Scientist: The target is a contact-dependent growth inhibition system immunity protein from Pseudomonadota, possibly just one domain of it: MPSSKAELSQFFGAYFHQDWVDEHSSWEQVAEHYAKDSGPLLTRLVASAVAKLSEAPISEKELSAQVQALGCYYWPGTDEGYRSWLRELAAHMLVLAANHSLQSLRP

The starting binder is a nanobody, numbered sequentially along its chain rather than by an antibody scheme: QVQLVESGGGLVRTGGSLRLSCAASGSDVSILFAKWYRQAPGLQREWIATINSYGYTYYASSVEGRFTGSRENEETVYLYLNNLEPEDTAVYYCEVMFRGRRRPYWGQGTQVTVSS

Computed backbone of the complex, before any changes:
């Protein structure tokens, strides 16, 4: 868990920082940018950490507090939407990692 | 249209206490989370406290146990400064992320001065 927390803090703090909306119009575009910057291996590792966080046996209140503390400025439209959003984020990042791996296999 | 005003700073002696306030005004303001920072002359701005959407709080080690953040309502948060030391002298700022807004807002700052 310590390395997962550090990786999540770097991810959310650097990519969902206070000015992320200057660069991207959606959280999906942020994830796509991360995948391009980091490549498929790191994207898969972070996606796994996000998925694990989304399934943590804690309340929505505790989850939102942790995500905000990790430096995330994205708000999923409701205070109770963080778990659902994290699941979507992890799934999207896994698709992105798979697509980059498939593209790198092309001749 | 949205404005943040910090208040409650002032001059206090070592060991004294103050309550800082960060109050939002404007159409449809609702605080998602608030962060408190301070900046002493010649130093970088330092994060010191966070108050989240549900009132959970967490602190930098330099102030933990002495400072307490709280949420008054959807428009106002406080920072209680206890057992103040001269090293706490700084301008204190709040940064607020609002529900439904794209980016956070900053207040103008309030000066805290702790004398020996």
């Amino acid at each position: 868990m310590p390395s997962s927390k550090a990786e999540l803090s770097q991810f959310f703090g650097a990519y969902f920082h206070q000015d992320w909306v200057d660069e991207h119009s959606s959280w999906e575009q942020v994830a796509e940018h991360y995948a391009k910057d980091s490549g498929p291996l790191l994207t898969r590792l972070v996606a796994s950490a996000v998925a694990k966080l989304s399934e943590a046996p804690i309340s929505e209140k505790e989850l939102s507090a942790q995500v905000q503390a990790l430096g995330c400025y994205y708000w999923p439209g409701t205070d109770e939407g963080y778990r659902s959003w994290l699941r979507e984020l992890a799934a999207h990042m896994l698709v992105l990692a798979a697509n980059h791996s498939l593209q790198s296999l092309r001749p | 249209q949205v404005q943040l005003v910090e208040s409650g700073g002032g001059l206090v002696r070592t060991g004294g206490s103050l309550r800082l306030s960060c109050a939002a005004s404007g159409s449809d303001v609702s605080i998602l989370f608030a962060k408190w920072y301070r900046q002493a002359p010649g130093l970088q701005r330092e994060w010191i406290a966070t108050i989240n959407s549900y009132g959970y709080t967490y602190y930098a080690s330099s102030v933990e146990g002495r400072f307490t953040g709280s949420r008054e309502n959807e428009e106002t948060v406080y920072l209680y400064l206890n057992n103040l030391e001269p090293e706490d002298t700084a301008v204190y700022y709040c940064e607020v992320m609002f529900r439904g807004r794209r980016r956070p807002y900053w207040g103008q700052g309030t000066q805290v001065t702790v004398s020996s």

What does the site look like?

Colleague: The structures are computed, as are the outcomes, which come from comparing predicted interfaces rather than from measurement. The target offers a helical stretch from Lys61 to Ala69, the loop residues Tyr73, Trp75, Asp79 and Glu80, and an acidic patch around Asp19 and Asp22. The binder's CDR2 lies along the helix, CDR1 and CDR3 converge on Tyr73 and Trp75, and CDR3 arginines reach the aspartates.

Scientist: How does a binder with Leu32→Phe in CDR1 and Tyr58→Leu in CDR2 compare with the start?

Colleague: It ranks far lower, so the start remains the current lead. Leu32 rests against the target's Trp75, while Tyr58 touches Ala69 and hydrogen-bonds to the backbone of Ala65 and Ala69. The mutant has no reliable placement on the target. Phenylalanine adds bulk and leucine cannot make those bonds, but the two effects can't be separated here.

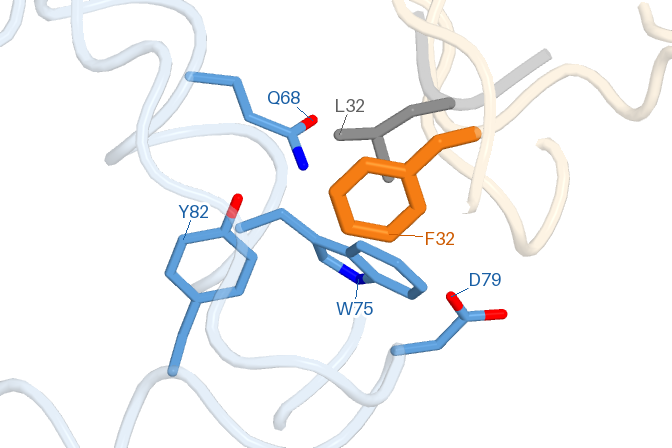
Leu32→Phe beside the target's Gln68, Trp75, Asp79 and Tyr82, with the old side chain gray, the new one orange and target residues blue. The close-ups each come from a single predicted structure, whose polar contacts are dashed; the text follows the consensus of the predictions, so the two can differ.

Scientist: What about Asn52→Phe in CDR2?

Colleague: That scores above the start and becomes the current lead. Asn52 touches only the target's Ala65, whereas the ring spreads across Ala65, Gln68 and Ala69. Nearby, the binder's Ser53 gains a hydrogen bond to Ser64, although Tyr56 stops pressing against Lys61, and Tyr58 against Ala69. The gain may come from covering the alanines or from the loop resettling.

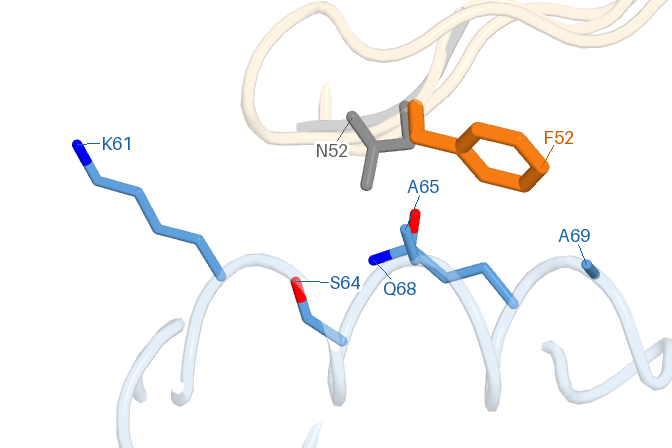
Asn52→Phe with the target's Ser64, Ala65, Gln68 and Ala69.

Scientist: And Arg99→Ile in CDR3?

Colleague: This mutant is expected to be a much weaker binder. Arg99 lies against the target's Trp75 and Asp79 and forms a salt bridge with the latter. With isoleucine, the predicted docking becomes uncertain. A short, uncharged side chain presumably cannot serve both the aromatic ring and the carboxylate.

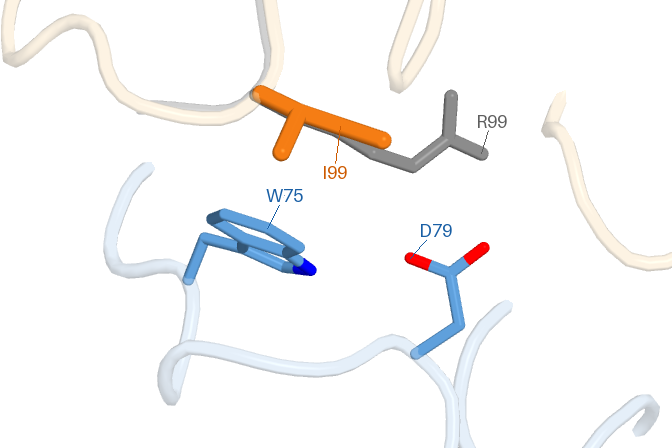
Arg99→Ile overlaid on the earlier pose, with the target's Trp75 and Asp79.

Scientist: Suppose Arg99→Gln comes with Arg102→Tyr, also in CDR3?

Colleague: The pair scores far below the current lead. Glutamine is polar but cannot form the salt bridge to Asp79, and tyrosine replaces an arginine that touches the target's Val21 and hydrogen-bonds to its backbone. No dependable complex emerges. Losing positive charge beside an acidic surface is a plausible cause, though neither edit is isolated.

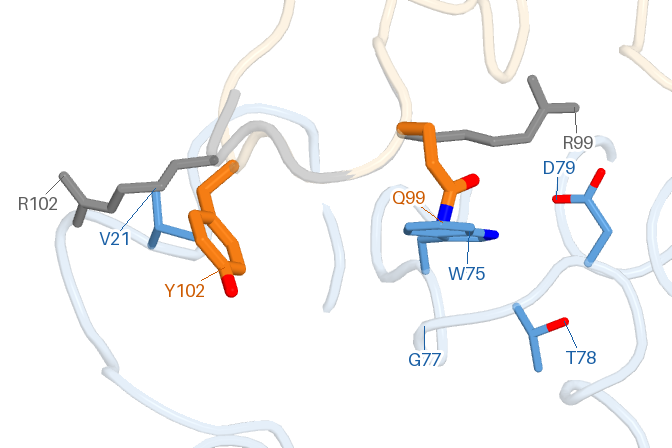
Arg99→Gln and Arg102→Tyr overlaid on the earlier pose, with the target's Val21, Trp75 and Asp79.

Scientist: How do Ser53→Thr and Tyr54→Phe fare together in CDR2?

Colleague: They are expected to enhance affinity, and both carry into the current lead. Threonine keeps a hydrogen bond to the target's Gln68, drops serine's bond to Ser64 and adds contact with Asp79. Phe54 still lies against Lys61 and Asp79, without tyrosine's hydrogen bond to Glu80, and the binder's Tyr56 regains Lys61. Closer packing may outweigh the lost bonds, but neither edit can take the credit alone.

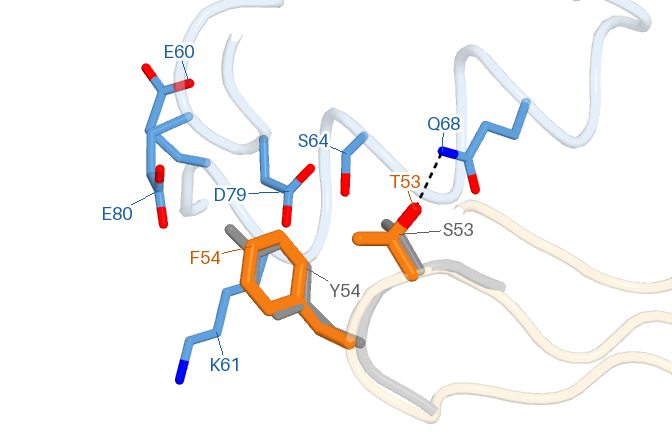
Ser53→Thr and Tyr54→Phe with the target's Lys61, Ser64, Gln68, Asp79 and Glu80.

Scientist: What does Gly100→Val do in CDR3?

Colleague: It ranks lower than the current lead. Glycine and valine both merely graze the target's Trp75, so the added side chain buys little, while the binder's Arg102 loses its hydrogen bond to the Val21 backbone. Valine may restrict a loop shape that glycine permits.

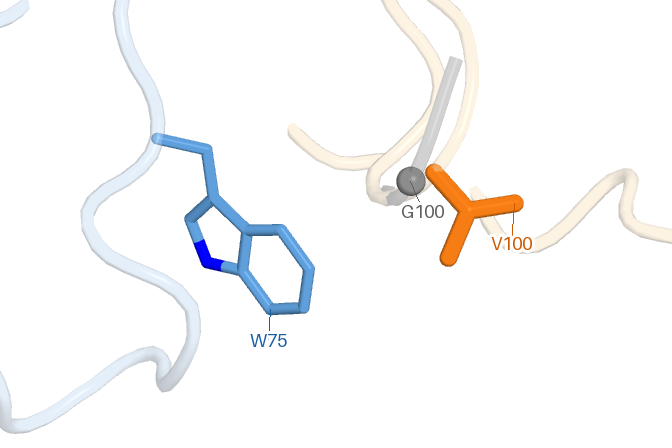
Gly100→Val beside the target's Trp75.

Scientist: And trimming the CDR2 ring with Phe54→Ala?

Colleague: That is expected to reduce affinity, so Phe54 stays. The ring touches both Lys61 and Asp79 on the target, but alanine keeps only Lys61. A methyl group seems too short to span the gap between helix and loop.

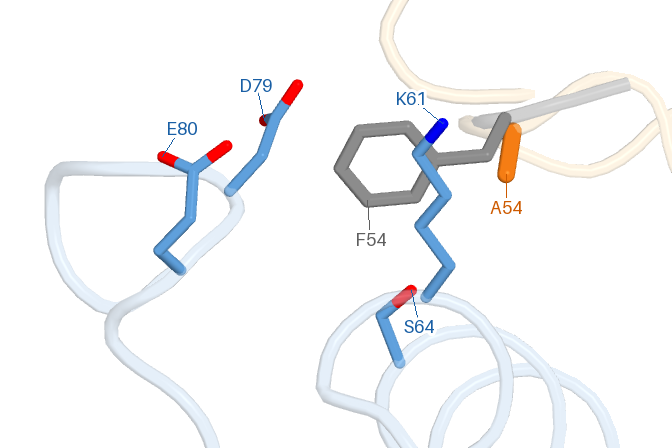
Phe54→Ala with the target's Lys61, Ser64, Asp79 and Glu80.

Scientist: What happens with Phe52→Ser?

Colleague: It scores about level with the current lead, which keeps its phenylalanine. Serine retains the target's Ala65 and lets go of Gln68 and Ala69, but the binder's Tyr58 now settles against Ala65 and Ala69. That neighbor may compensate, which suggests this helix face can be covered in more than one way.

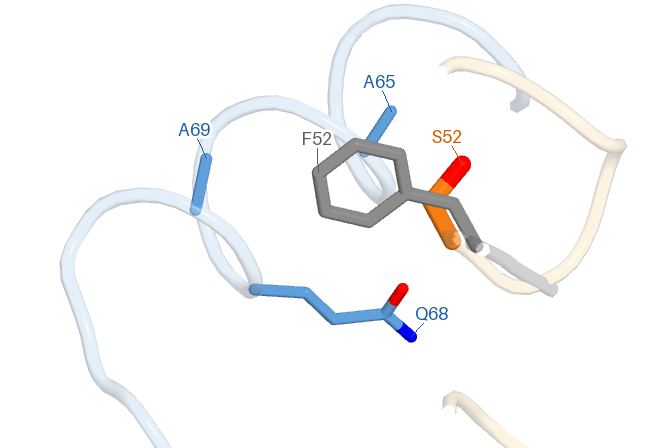
Phe52→Ser with the target's Ala65, Gln68 and Ala69.

Scientist: How about Phe52→Tyr with Arg99→Leu?

Colleague: This mutant ranks far below the current lead. Tyrosine adds a hydroxyl to the ring covering the target's Ala65, Gln68 and Ala69, and leucine removes the charge that pairs with Asp79. The binder's position becomes unclear. Given the result with isoleucine, losing Arg99 could be enough, so we learn little about Tyr52.

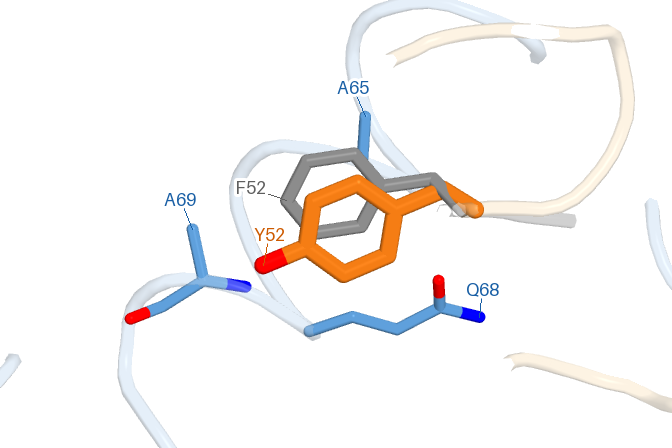
Phe52→Tyr overlaid on the earlier pose, with the target's Ala65, Gln68 and Ala69.

Scientist: Where does Thr53→Gln land?

Colleague: Far below the current lead in the ranking. Thr53 hydrogen-bonds to the target's Gln68 and nestles against Asp79, while the mutant has no trustworthy docking. Glutamine can also hydrogen-bond, but its longer side chain may not fit where serine and threonine do.

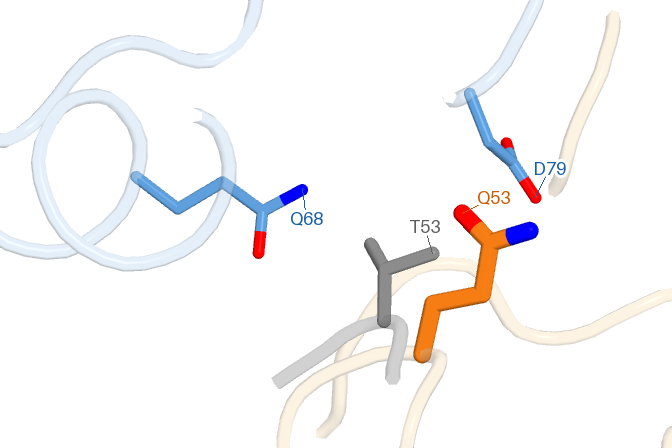
Thr53→Gln overlaid on the earlier pose, with the target's Gln68 and Asp79.

Scientist: And the same residue one place along, Phe54→Gln?

Colleague: It is expected to reduce affinity greatly. Like alanine, glutamine keeps the target's Lys61 and loses Asp79. A flexible amide seems a poor substitute for a flat ring here, although the contacts don't explain why the drop is larger than with alanine.

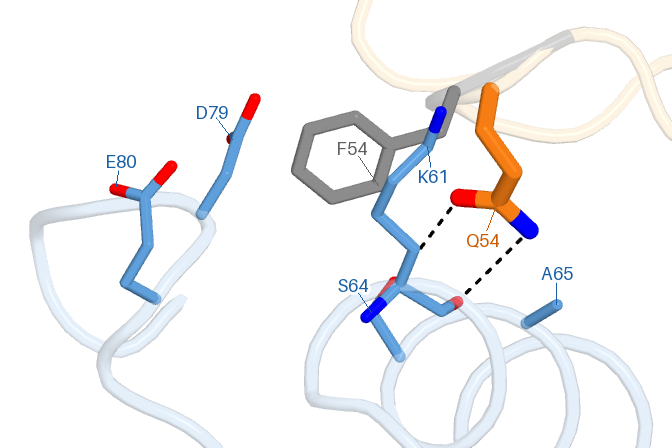
Phe54→Gln with the target's Lys61, Ser64, Asp79 and Glu80.

Scientist: What about Phe33→Trp in CDR1?

Colleague: The mutant scores far below the current lead. Phe33 sits against the target's Gln68 and Tyr73, and with tryptophan the prediction settles on no convincing arrangement. The larger ring system may be too much for that space.

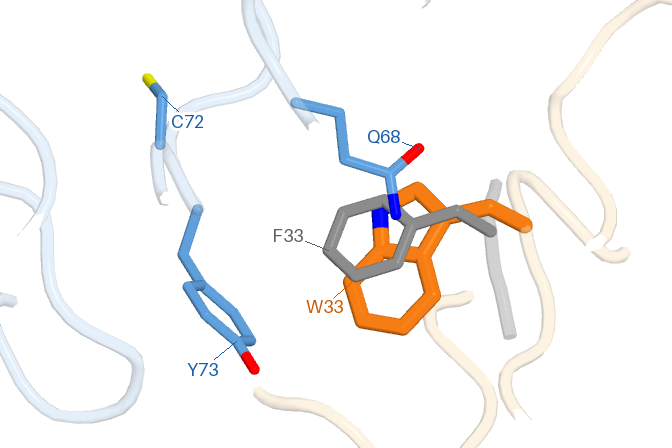
Phe33→Trp with the target's Gln68, Cys72 and Tyr73.

Scientist: And next door, Leu32→Ile?

Colleague: A much weaker binder is expected. Leu32 leans on the target's Trp75, but its isomer leaves the docking in doubt. Isoleucine branches closer to the backbone, so shape probably matters beyond hydrophobicity. That also makes Leu32→Phe a suspect in the earlier pair.

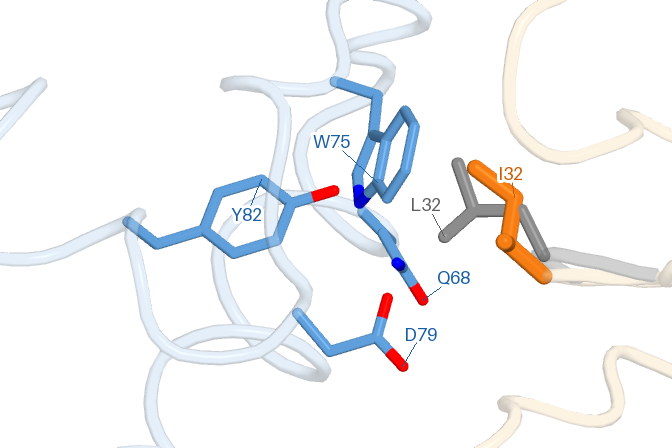
Leu32→Ile overlaid on the earlier pose, with the target's Gln68, Trp75, Asp79 and Tyr82.

Scientist: How does Phe33→Leu compare?

Colleague: It ranks far lower than the current lead. Leucine replaces the flat face that meets the target's Gln68 and Tyr73, and no well-defined complex is predicted. With both a larger and a smaller replacement faring badly, this spot appears closely matched to phenylalanine.

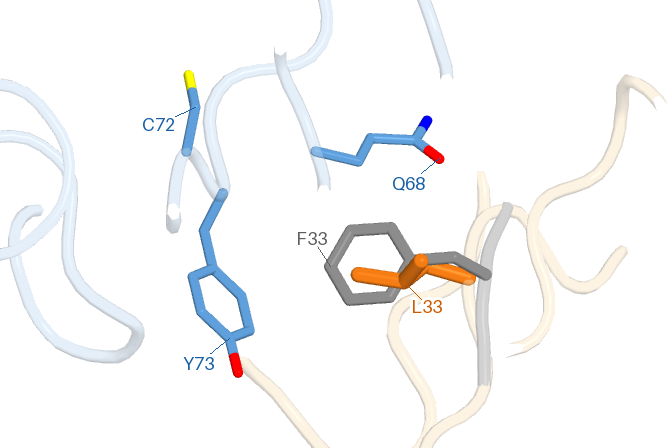
Phe33→Leu overlaid on the earlier pose, with the target's Gln68, Cys72 and Tyr73.

Scientist: Take Arg99→Phe together with Gly100→Ile.

Colleague: Together they are expected to reduce affinity sharply. Phenylalanine could in principle stack on the target's Trp75, but it cannot replace arginine's salt bridge to Asp79. Isoleucine puts a branched side chain where glycine only brushes Trp75. The placement is unreliable, and either edit could contribute, since both positions suffer when changed alone.

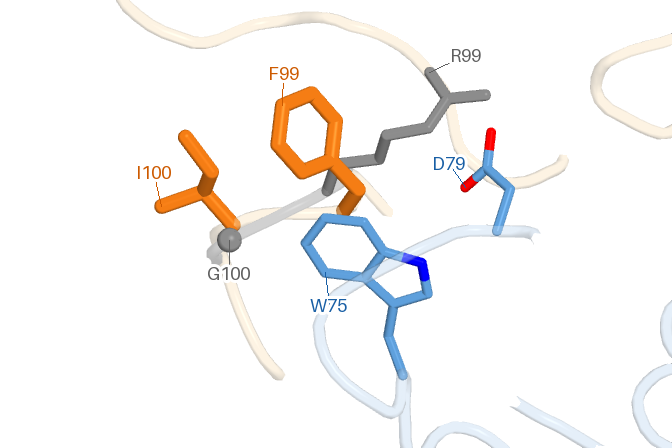
Arg99→Phe and Gly100→Ile overlaid on the earlier pose, with the target's Trp75 and Asp79.

Scientist: What about Phe52→Trp in CDR2 with Arg103→Glu in CDR3?

Colleague: That combination scores far below the current lead. In the lead, Arg103 touches the target's Val21 and forms a salt bridge with Asp22, while Phe52 covers the helix. The mutant cannot be positioned with any assurance. Glutamate would probably be repelled by the acidic patch, and tryptophan might crowd the helix, but their shares are unknown.

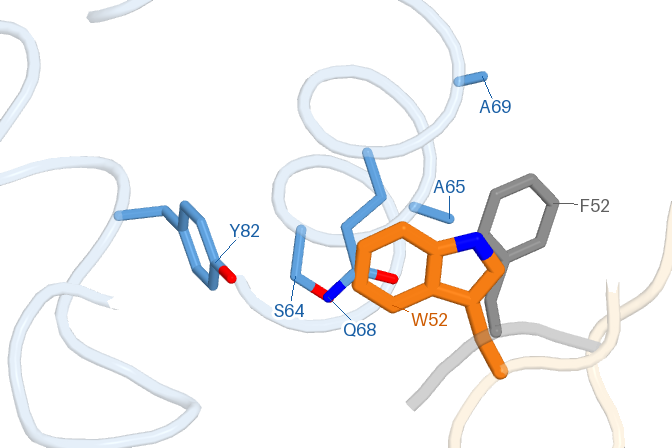
Phe52→Trp overlaid on the earlier pose, with the target's Ser64, Ala65, Gln68 and Ala69.

Scientist: And Tyr58→Asp in CDR2?

Colleague: This mutant is expected to be a stronger binder and becomes the current lead. Although Tyr58 touches the helix in the starting design, it has no consistent target contact by this stage, and neither does aspartate. The contacts therefore don't explain the gain, which may be indirect.

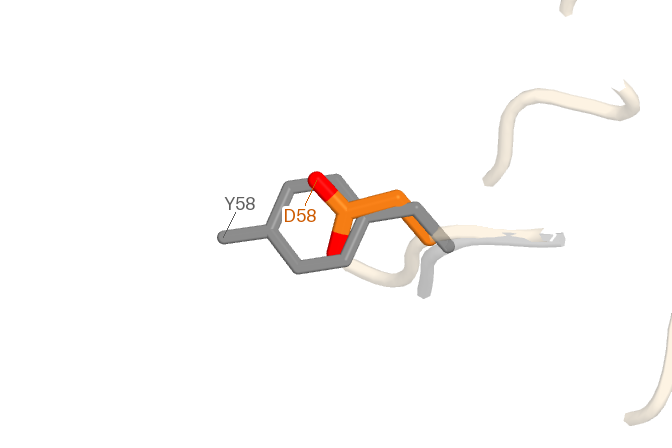
Tyr58→Asp, with no target residue close enough to be drawn.

Scientist: How do Phe52→Glu and Tyr56→Phe do together?

Colleague: They rank far lower than the current lead, and neither is kept. Glutamate brings a charge to the spot facing the target's Ala65, Gln68 and Ala69. Phenylalanine removes the hydroxyl from a ring lying along Lys61, Glu62 and Ala65. The docking is again uncertain. Burying a carboxylate against alanines is likely costly, but the Tyr56 edit could matter too.

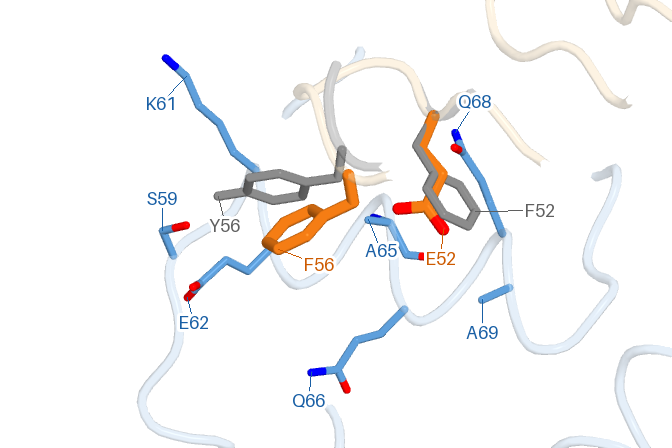
Phe52→Glu and Tyr56→Phe overlaid on the earlier pose, with the target's Lys61, Glu62, Ala65, Gln68 and Ala69.

Scientist: Which design comes out best overall?

Colleague: The one carrying Asn52→Phe, Ser53→Thr, Tyr54→Phe and Tyr58→Asp. It ranks far above the start, and its interface is predicted with confidence: QVQLVESGGGLVRTGGSLRLSCAASGSDVSILFAKWYRQAPGLQREWIATIFTFGYTDYASSVEGRFTGSRENEETVYLYLNNLEPEDTAVYYCEVMFRGRRRPYWGQGTQVTVSS

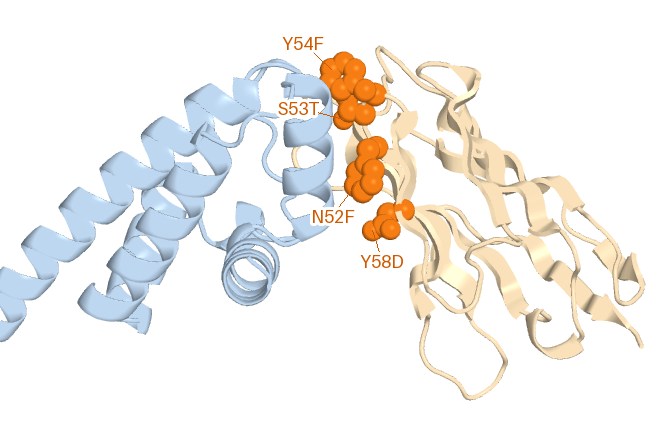
The final complex, with the target pale blue, the binder pale orange and the side chains that differ from the start as orange spheres.

Scientist: So what does this target want from a binder?

Colleague: The predictions favor closely fitted hydrophobic side chains in CDR1: Leu32 against the target's Trp75, and Phe33 against Gln68 and Tyr73. The binder's Lys35, Glu95, Met97 and Pro104 also surround Tyr73, though no mutant probes them. In CDR3, they favor Arg99 pairing with Asp79 and a flexible Gly100, with Arg102 against Val21 and Arg103 facing Asp19 and Asp22. Those last two arginines change only alongside other edits, so their case is less firm.

CDR2 is where the predicted gains lie. It does well with phenylalanine or serine at 52, a short hydroxyl-bearing residue at 53 to meet the target's Gln68, a ring at 54 spanning Lys61 and Asp79, and Tyr56 along the helix. Aspartate is favored at 58, for unclear reasons. The predictions argue against reshaping positions 32 and 33, lengthening 53, removing the ring at 54, adding a branched side chain at 100, or stripping positive charge from CDR3.